# Mutating a minibinder against an AhpC/TSA domain protein

The binder covered a surface where a target helix bearing aromatic, aliphatic and charged side chains lay beside strand residues and a loop near the amino terminus. The target was an alkyl hydroperoxide reductase subunit C/thiol specific antioxidant (AhpC/TSA) domain-containing protein from unclassified Gemmatimonadota.

Target sequence: MRGKASAVARRGAVLPGFMLPAIDGSSVSLESYRGRTNLVVVFAGDKMDESAVAVLLEELVARREEFTLEAAQVLVAVTSRPAAVPQRGRWAFPVLVDDGAHIHRNVGATDAAGRPAPAVFVTDRFREIYAAYLSGQGSALPGAKEILEWLVFINIQCPECGVPEWPT

Starting 64-residue minibinder: MPLTEEEQQRATAGLFELKRRVDEELPGVDFDIMEGYEALRANIHRQSPEEIIEAYLARLAARR

Backbone model:
């Protein structure tokens, strides 16, 4: 199957901000990360147990310290409070509930019928999208290695963030 | 050598084009984003992004 457009490298677009409840009862707003951390946002829909999504999430957990080193916060959004989401102690990342799939639809994490579908966004600290993988549009989901490579690239684009201006 | 702002913009735009070409033309090849970016940065002062991309794609294809 050839000819489907890659959703990767959507420079210029900004991931919309949002606030969602986490499964632990807290509230998480993307604005709290603005200017401070890169974001890896995994929209899992109701498919958190499907093999491609489950494999990615396990990779993200296994490599969580590398994401911290790249100044990145991983967030996972699901469409309902899931019986299938692992217990709190198994996940290093917030799991957010997008009841009614409003955020999934707003960011395009949907299939052609408008149903939630897995997607991954990798952004800088201002939510500019460097990579978007939209499985509902035919893109394969990335592995953690590729996500980390994007984060390294993002971090070299602004070497002076938090550092005084260098003479050049 | 630090890149000028123009060279950095051209290298960055080149990387996104290189990634697009790899996804389209060499599916399944292990593409290292930072390796691709370094190839662009190292050569942007003397070659066009298109020339660098073509040479890099040829090297990737030759690896597999």

All structures and binding outcomes described here were computed rather than measured. Each variant was made by mutating the best binder so far, called the reference, and was compared with it.

## T12L+F16D

In the binder's first helix, Thr12 touched target Phe153 and hydrogen-bonded to Gln157, while Phe16 lay against target Ala9, Arg11, Tyr130, Trp150 and Phe153. The T12L+F16D variant was predicted to bind far worse. It could not be placed reliably on the target. A carboxylate among aromatic rings was probably costly, but leucine also lacked threonine's hydroxyl, and the two effects were not separated.

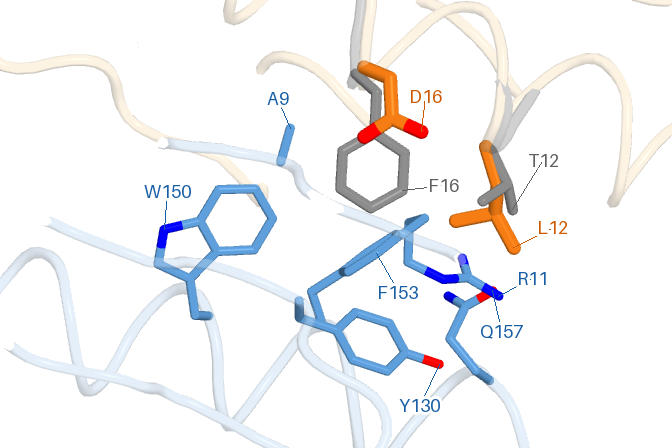
T12L+F16D laid onto the reference pose near target Tyr130, Trp150, Phe153 and Gln157, with old side chains gray, new ones orange and target residues blue. Here and below, any dashes link polar atoms that lie close in one sampled model; the text follows the consensus of the predictions, so the two can differ.

## T12N+D30E

Binder Thr12 met target Phe153 and Gln157, and Asp30, in a binder loop, formed a salt bridge with target Lys145. The model estimated that T12N+D30E boosted binding, and this variant became the reference. Asn12 kept the hydrogen bond to Gln157 without the packing on Phe153, and Glu30 kept the salt bridge. These contacts did not explain the gain, and neither mutation could be credited alone.

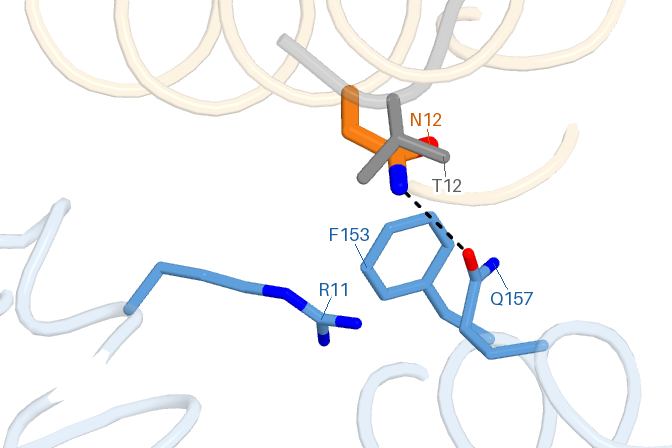
T12N beside target Arg11, Phe153 and Gln157.

## D32S

Asp32 in the binder loop sat close to another negative side chain, target Glu149. Predicted binding under D32S was greatly improved, and the mutation was carried forward. Ser32 hydrogen-bonded to Glu149, so a repulsion had apparently become an attraction. Binder Ile33 and Met34 gained packing against target Glu146 and Glu149, respectively. Binder Glu30 lost its salt bridge to Lys145, suggesting that this pairing was dispensable.

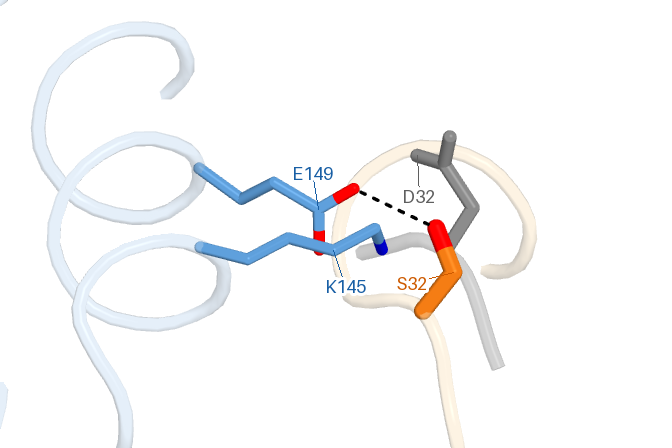
D32S beside target Lys145 and Glu149.

## F16Y+E24D

Binder Phe16 now nestled among target Val8, Arg11, Tyr130, Trp150 and Phe153, while Glu24, further along the first helix, grazed the target's amino terminus. For F16Y+E24D, computed binding worsened sharply. Tyr16 hydrogen-bonded to the Tyr130 backbone and touched Ala9, Trp150 and Phe153, but left Val8 and Arg11. Asp24 made no lasting contact, and binder Asp23 lost its hydrogen bond to target Ser6. Accommodating the hydroxyl may have shifted the helix, although E24D could also have contributed.

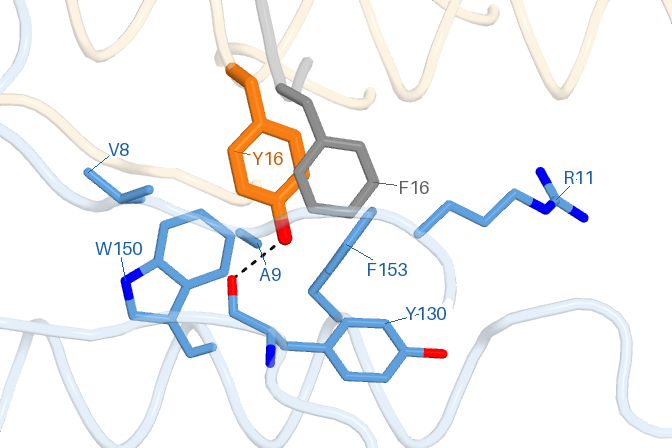
F16Y among target Val8, Ala9, Arg11, Tyr130, Trp150 and Phe153.

## K19R+R20I

In the binder's first helix, Lys19 rested on target Val8 and Trp150 and formed a salt bridge with Glu146, while Arg20 brushed target Ser6 and Val8. The K19R+R20I variant was expected to bind much worse. Arg19 kept the lysine's contacts and Ile20 packed against Ser6 and Val8, but binder Asp23 lost its hold on target Ser6 and Ala7. The added packing may have come at the expense of more valuable hydrogen bonds.

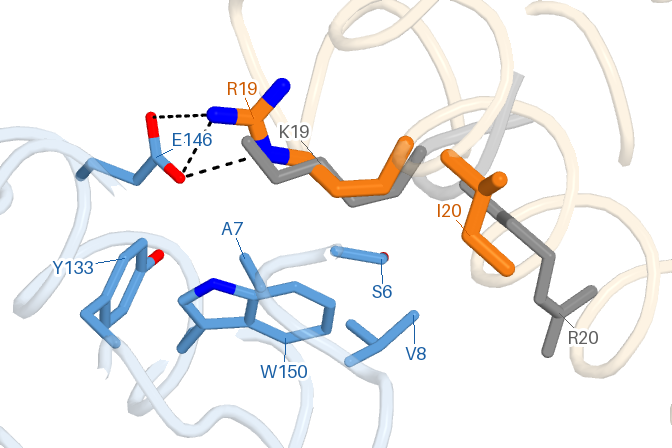
K19R+R20I with target Ser6, Ala7, Val8, Glu146 and Trp150.

## D23R+I33L

Binder Asp23, in the first helix, lay against target Ser6 and hydrogen-bonded to it and to the Ala7 backbone. Ile33, in the binder's second helix, packed against target Glu146, Glu149 and Trp150, and its backbone hydrogen-bonded to Glu149. The model estimated that D23R+I33L greatly diminished binding. No dependable complex emerged. Either the charge reversal or the altered branching could have spoiled the fit.

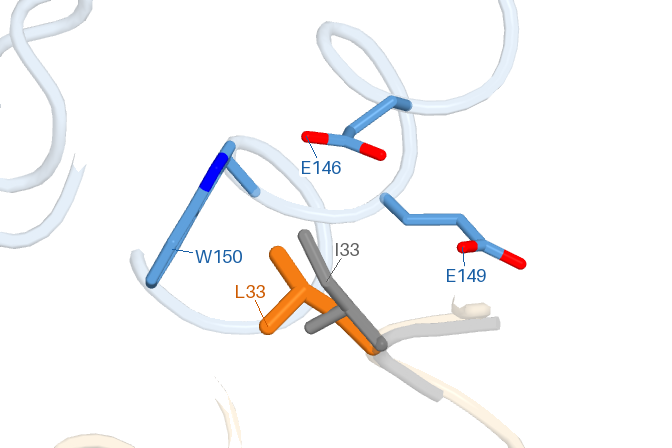
I33L laid onto the reference pose beside target Glu146, Glu149 and Trp150.

## F16T

Binder Phe16 spanned target loop residues Val8 and Arg11 and the rings of Tyr130, Trp150 and Phe153. Modelled binding under F16T was impaired. Thr16 kept the loop contacts but reached none of the rings, and binder Asn12 and Met34 lost packing that the reference made against target Phe153 and Glu149, respectively. New hydrogen bonds from Thr16 and Asn12 to target Arg11 may have partly offset these losses.

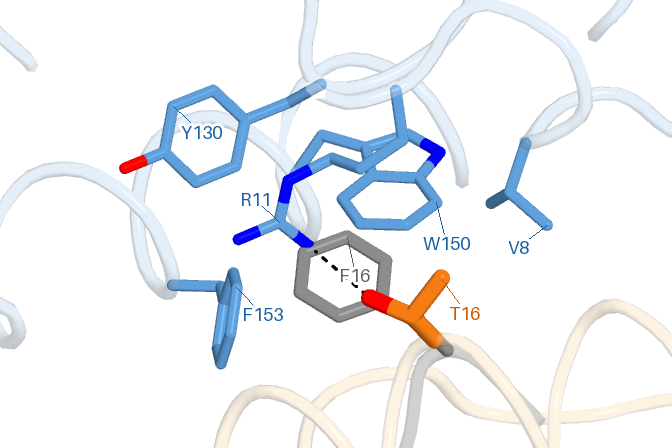
F16T with target Val8, Arg11, Tyr130, Trp150 and Phe153.

## I33V

Binder Ile33 fitted against target Glu146, Glu149 and Trp150. With I33V, which removed a single carbon, predicted binding worsened greatly. Val33 kept the backbone hydrogen bond but no longer reached Glu146. Binder Leu15 and Phe16 picked up target Trp150 and Ala9, respectively, while binder Asp23 lost its hydrogen bond to Ser6. The binder seemed to have settled differently around the smaller side chain, spreading a local change across the interface.

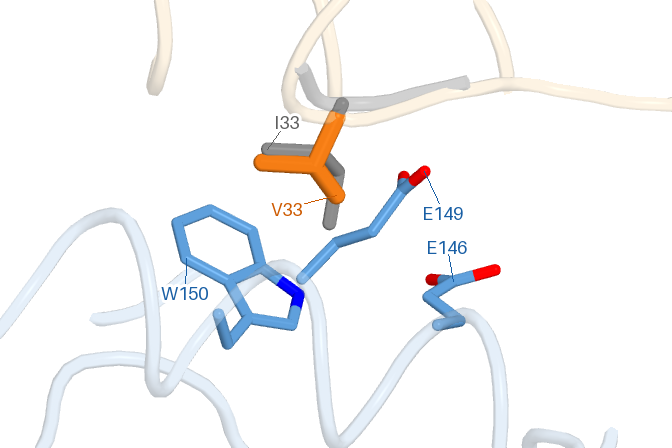
I33V beside target Glu146, Glu149 and Trp150.

## D23Y

Binder Asp23 held target Ser6 and the Ala7 backbone through hydrogen bonds. The D23Y variant was predicted to bind far worse. Its position on the target was uncertain. A bulky phenol probably could not reproduce the close approach of a short carboxylate to this loop.

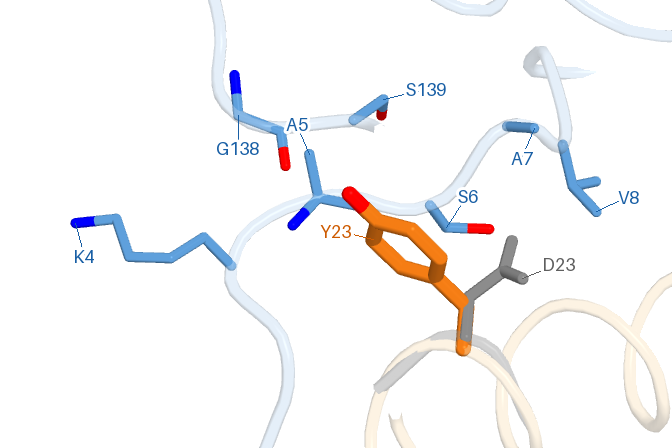
D23Y laid onto the reference pose near target Ser6, Ala7 and Val8.

## P27N

Pro27, in the binder loop, had no persistent contact with the target. The model estimated that P27N left binding about the same, and the mutation was not kept. Asn27 only grazed target Lys4, consistent with a peripheral position that contributed little.

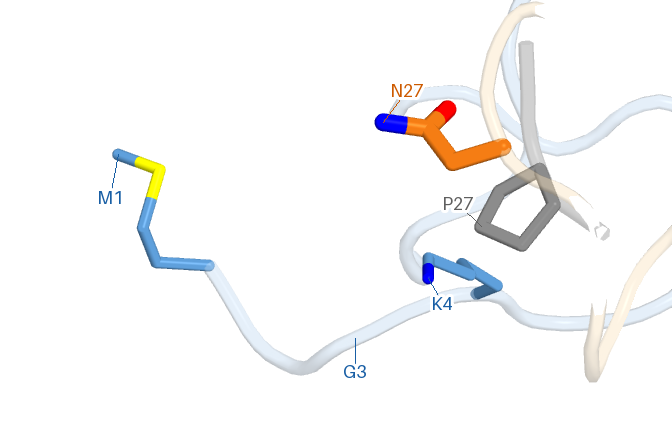
P27N near target Met1, Gly3 and Lys4.

## S32T

Binder Ser32 hydrogen-bonded to target Glu149. Computed binding under S32T was severely impaired. Thr32 merely brushed Lys145 and Glu149, and binder Met34 lost its packing against Glu149. Threonine retained a hydroxyl, but its extra methyl group may have prevented the orientation needed for the hydrogen bond.

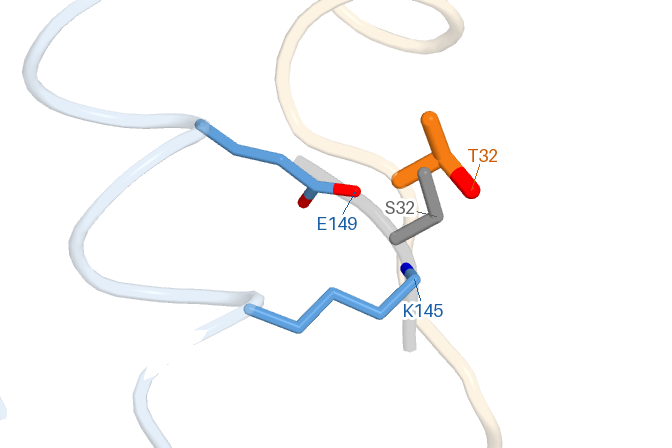
S32T beside target Lys145 and Glu149.

## I33Y

The side chain of binder Ile33 occupied the space beside target Glu146, Glu149 and Trp150. For I33Y, modelled binding fell steeply. No reliable arrangement of the two chains was found. Together with the valine result, this suggested a closely fitted site, underfilled by valine and overcrowded by tyrosine.

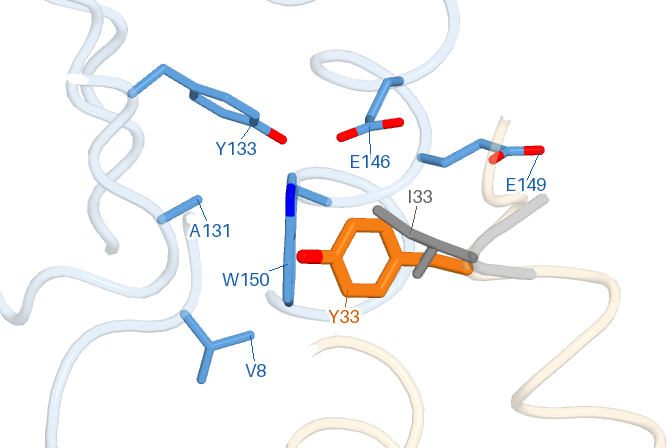
I33Y laid onto the reference pose among target Val8, Tyr133, Glu146, Glu149 and Trp150.

## F16M

The ring of binder Phe16 contacted target Val8, Arg11, Tyr130, Trp150 and Phe153. The F16M variant was expected to bind much worse. Met16 kept Val8, Tyr130 and Trp150 but missed Arg11 and Phe153. Binder Asn12 also parted from Phe153, and binder Ile33 from Glu146. Hydrophobicity alone appeared insufficient, perhaps because a flexible chain could replace neither the flat ring nor threonine's compensating hydrogen bond.

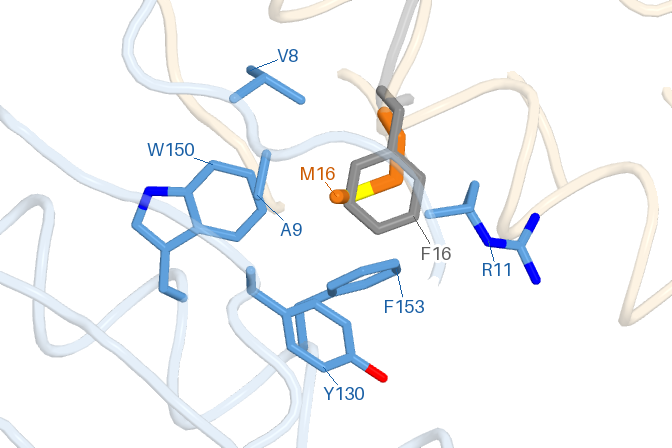
F16M among target Val8, Arg11, Tyr130, Trp150 and Phe153.

## R20Y+D23Q

Binder Arg20 lightly touched target Ser6 and Val8, a helical turn from the hydrogen bonds of binder Asp23 to Ser6 and Ala7. The model estimated that R20Y+D23Q greatly diminished binding. The complex could not be modelled with confidence. Loss of the aspartate was a plausible cause, given D23Y, but the new tyrosine could not be excluded.

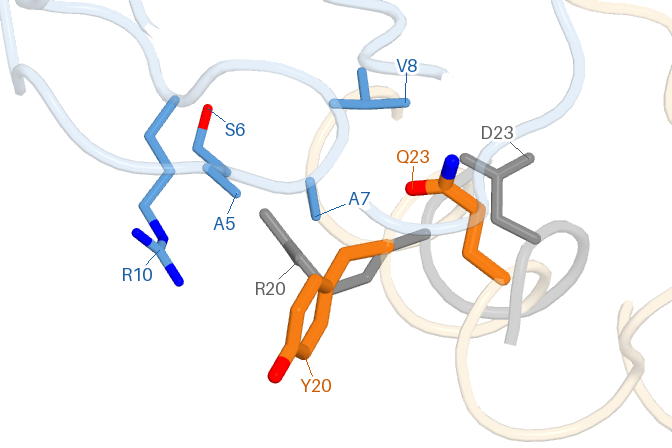
R20Y+D23Q beside target Ser6, Ala7, Val8 and Arg10.

## S32D+M34R

Binder Ser32 bonded to target Glu149, while Met34, in the second helix, covered target Glu149, Val152, Phe153 and Ile156. Predicted binding under S32D+M34R was severely impaired. The binder adopted a different pose, in which Asp32 had no stable partner and Arg34 touched target Val152 and formed a salt bridge with Glu70. Restoring a like charge near Glu149 while placing arginine on a largely nonpolar patch probably disfavored the original pose.

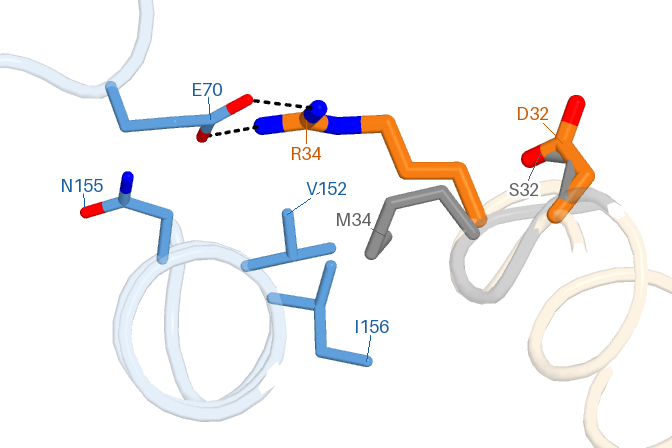
S32D+M34R with the reference binder laid onto the variant's pose, near target Glu70, Val152, Asn155 and Ile156.

## L15F+I33V

Leu15, in the binder's first helix, leaned on target Phe153, and binder Ile33 on target Glu146, Glu149 and Trp150. With L15F+I33V, computed binding worsened greatly. No trustworthy pose was obtained. Because I33V had been damaging alone, the result showed only that Phe15 failed to rescue it.

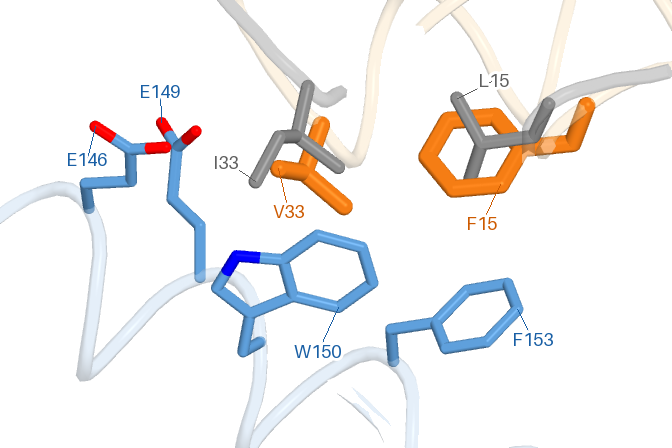
L15F+I33V with target Glu146, Glu149, Trp150 and Phe153.

## R20E

Binder Arg20 made only glancing contact with target Ser6 and Val8. The R20E variant was predicted to bind better and became the reference. Glu20 brushed the same residues and also target Arg11, while binder Lys19 lost its packing against Trp150. Exchanging a positive charge for a negative one near Arg11 probably improved the electrostatics, although no salt bridge was seen.

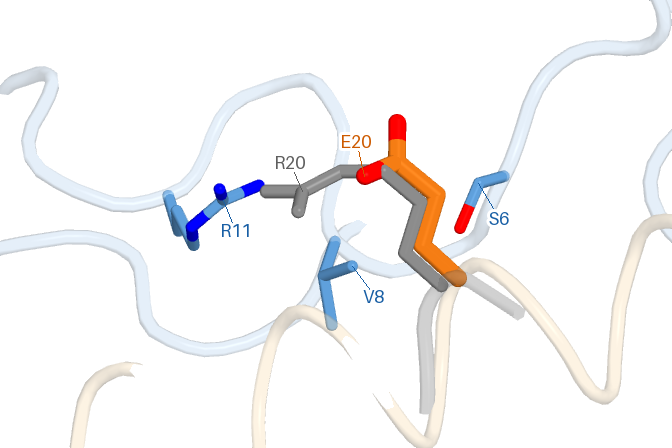
R20E beside target Ser6, Val8 and Arg11.

## F16A+M34F

Binder Phe16 still lay among target Val8, Arg11, Tyr130, Trp150 and Phe153, and binder Met34 against target Glu149, Val152 and Phe153. The model estimated that F16A+M34F sharply diminished binding. The variant had no well-defined placement. Removing the ring at position 16 probably left a cavity, and the effect of Phe34 could not be judged separately.

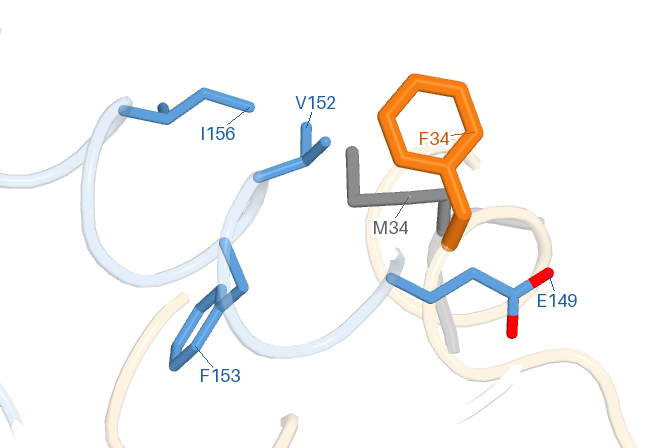
M34F beside target Glu149, Val152, Phe153 and Ile156.

## T12N+R20E+D30E+D32S

The best design overall carried T12N+R20E+D30E+D32S. It was predicted to bind far better than the starting design, and its interface was modelled with confidence.

Final sequence: MPLTEEEQQRANAGLFELKERVDEELPGVEFSIMEGYEALRANIHRQSPEEIIEAYLARLAARR

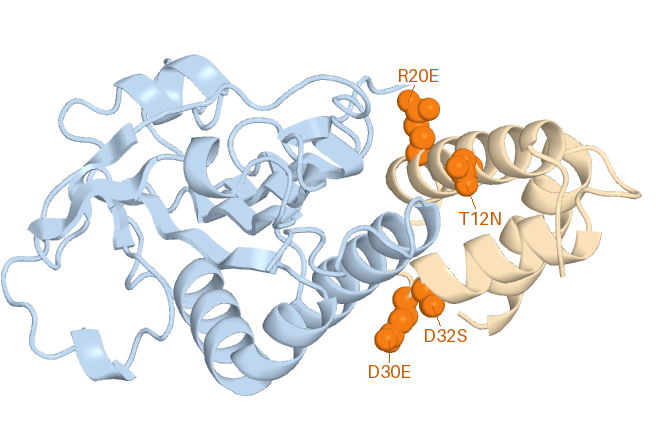
The whole final complex, with the target pale blue, the binder pale orange and the side chains of T12N+R20E+D30E+D32S as orange spheres.

## What the target wanted from a binder

The predictions favored a closely fitted hydrophobic center, with phenylalanine at binder position 16 against target Tyr130, Trp150 and Phe153, and isoleucine at position 33 against target Glu146, Glu149 and Trp150. Binder Leu15, Met34 and Tyr37 completed the packing around Phe153, although none was tested alone.

Around that center, they favored short polar side chains: serine at binder position 32 for target Glu149, and aspartate at 23 for target Ser6 and Ala7. Glutamate was preferred to arginine at 20, near target Arg11. Binder Lys19 paired with target Glu146 and binder Asn12 with target Gln157, though their separate contributions were not established.

The predictions disfavored like charges near target Glu149 or Arg11, and every tested replacement of binder Phe16, Asp23, Ser32 or Ile33. Even the conservative I33V and S32T carried large predicted penalties, suggesting that this surface required a match in shape as well as in chemistry.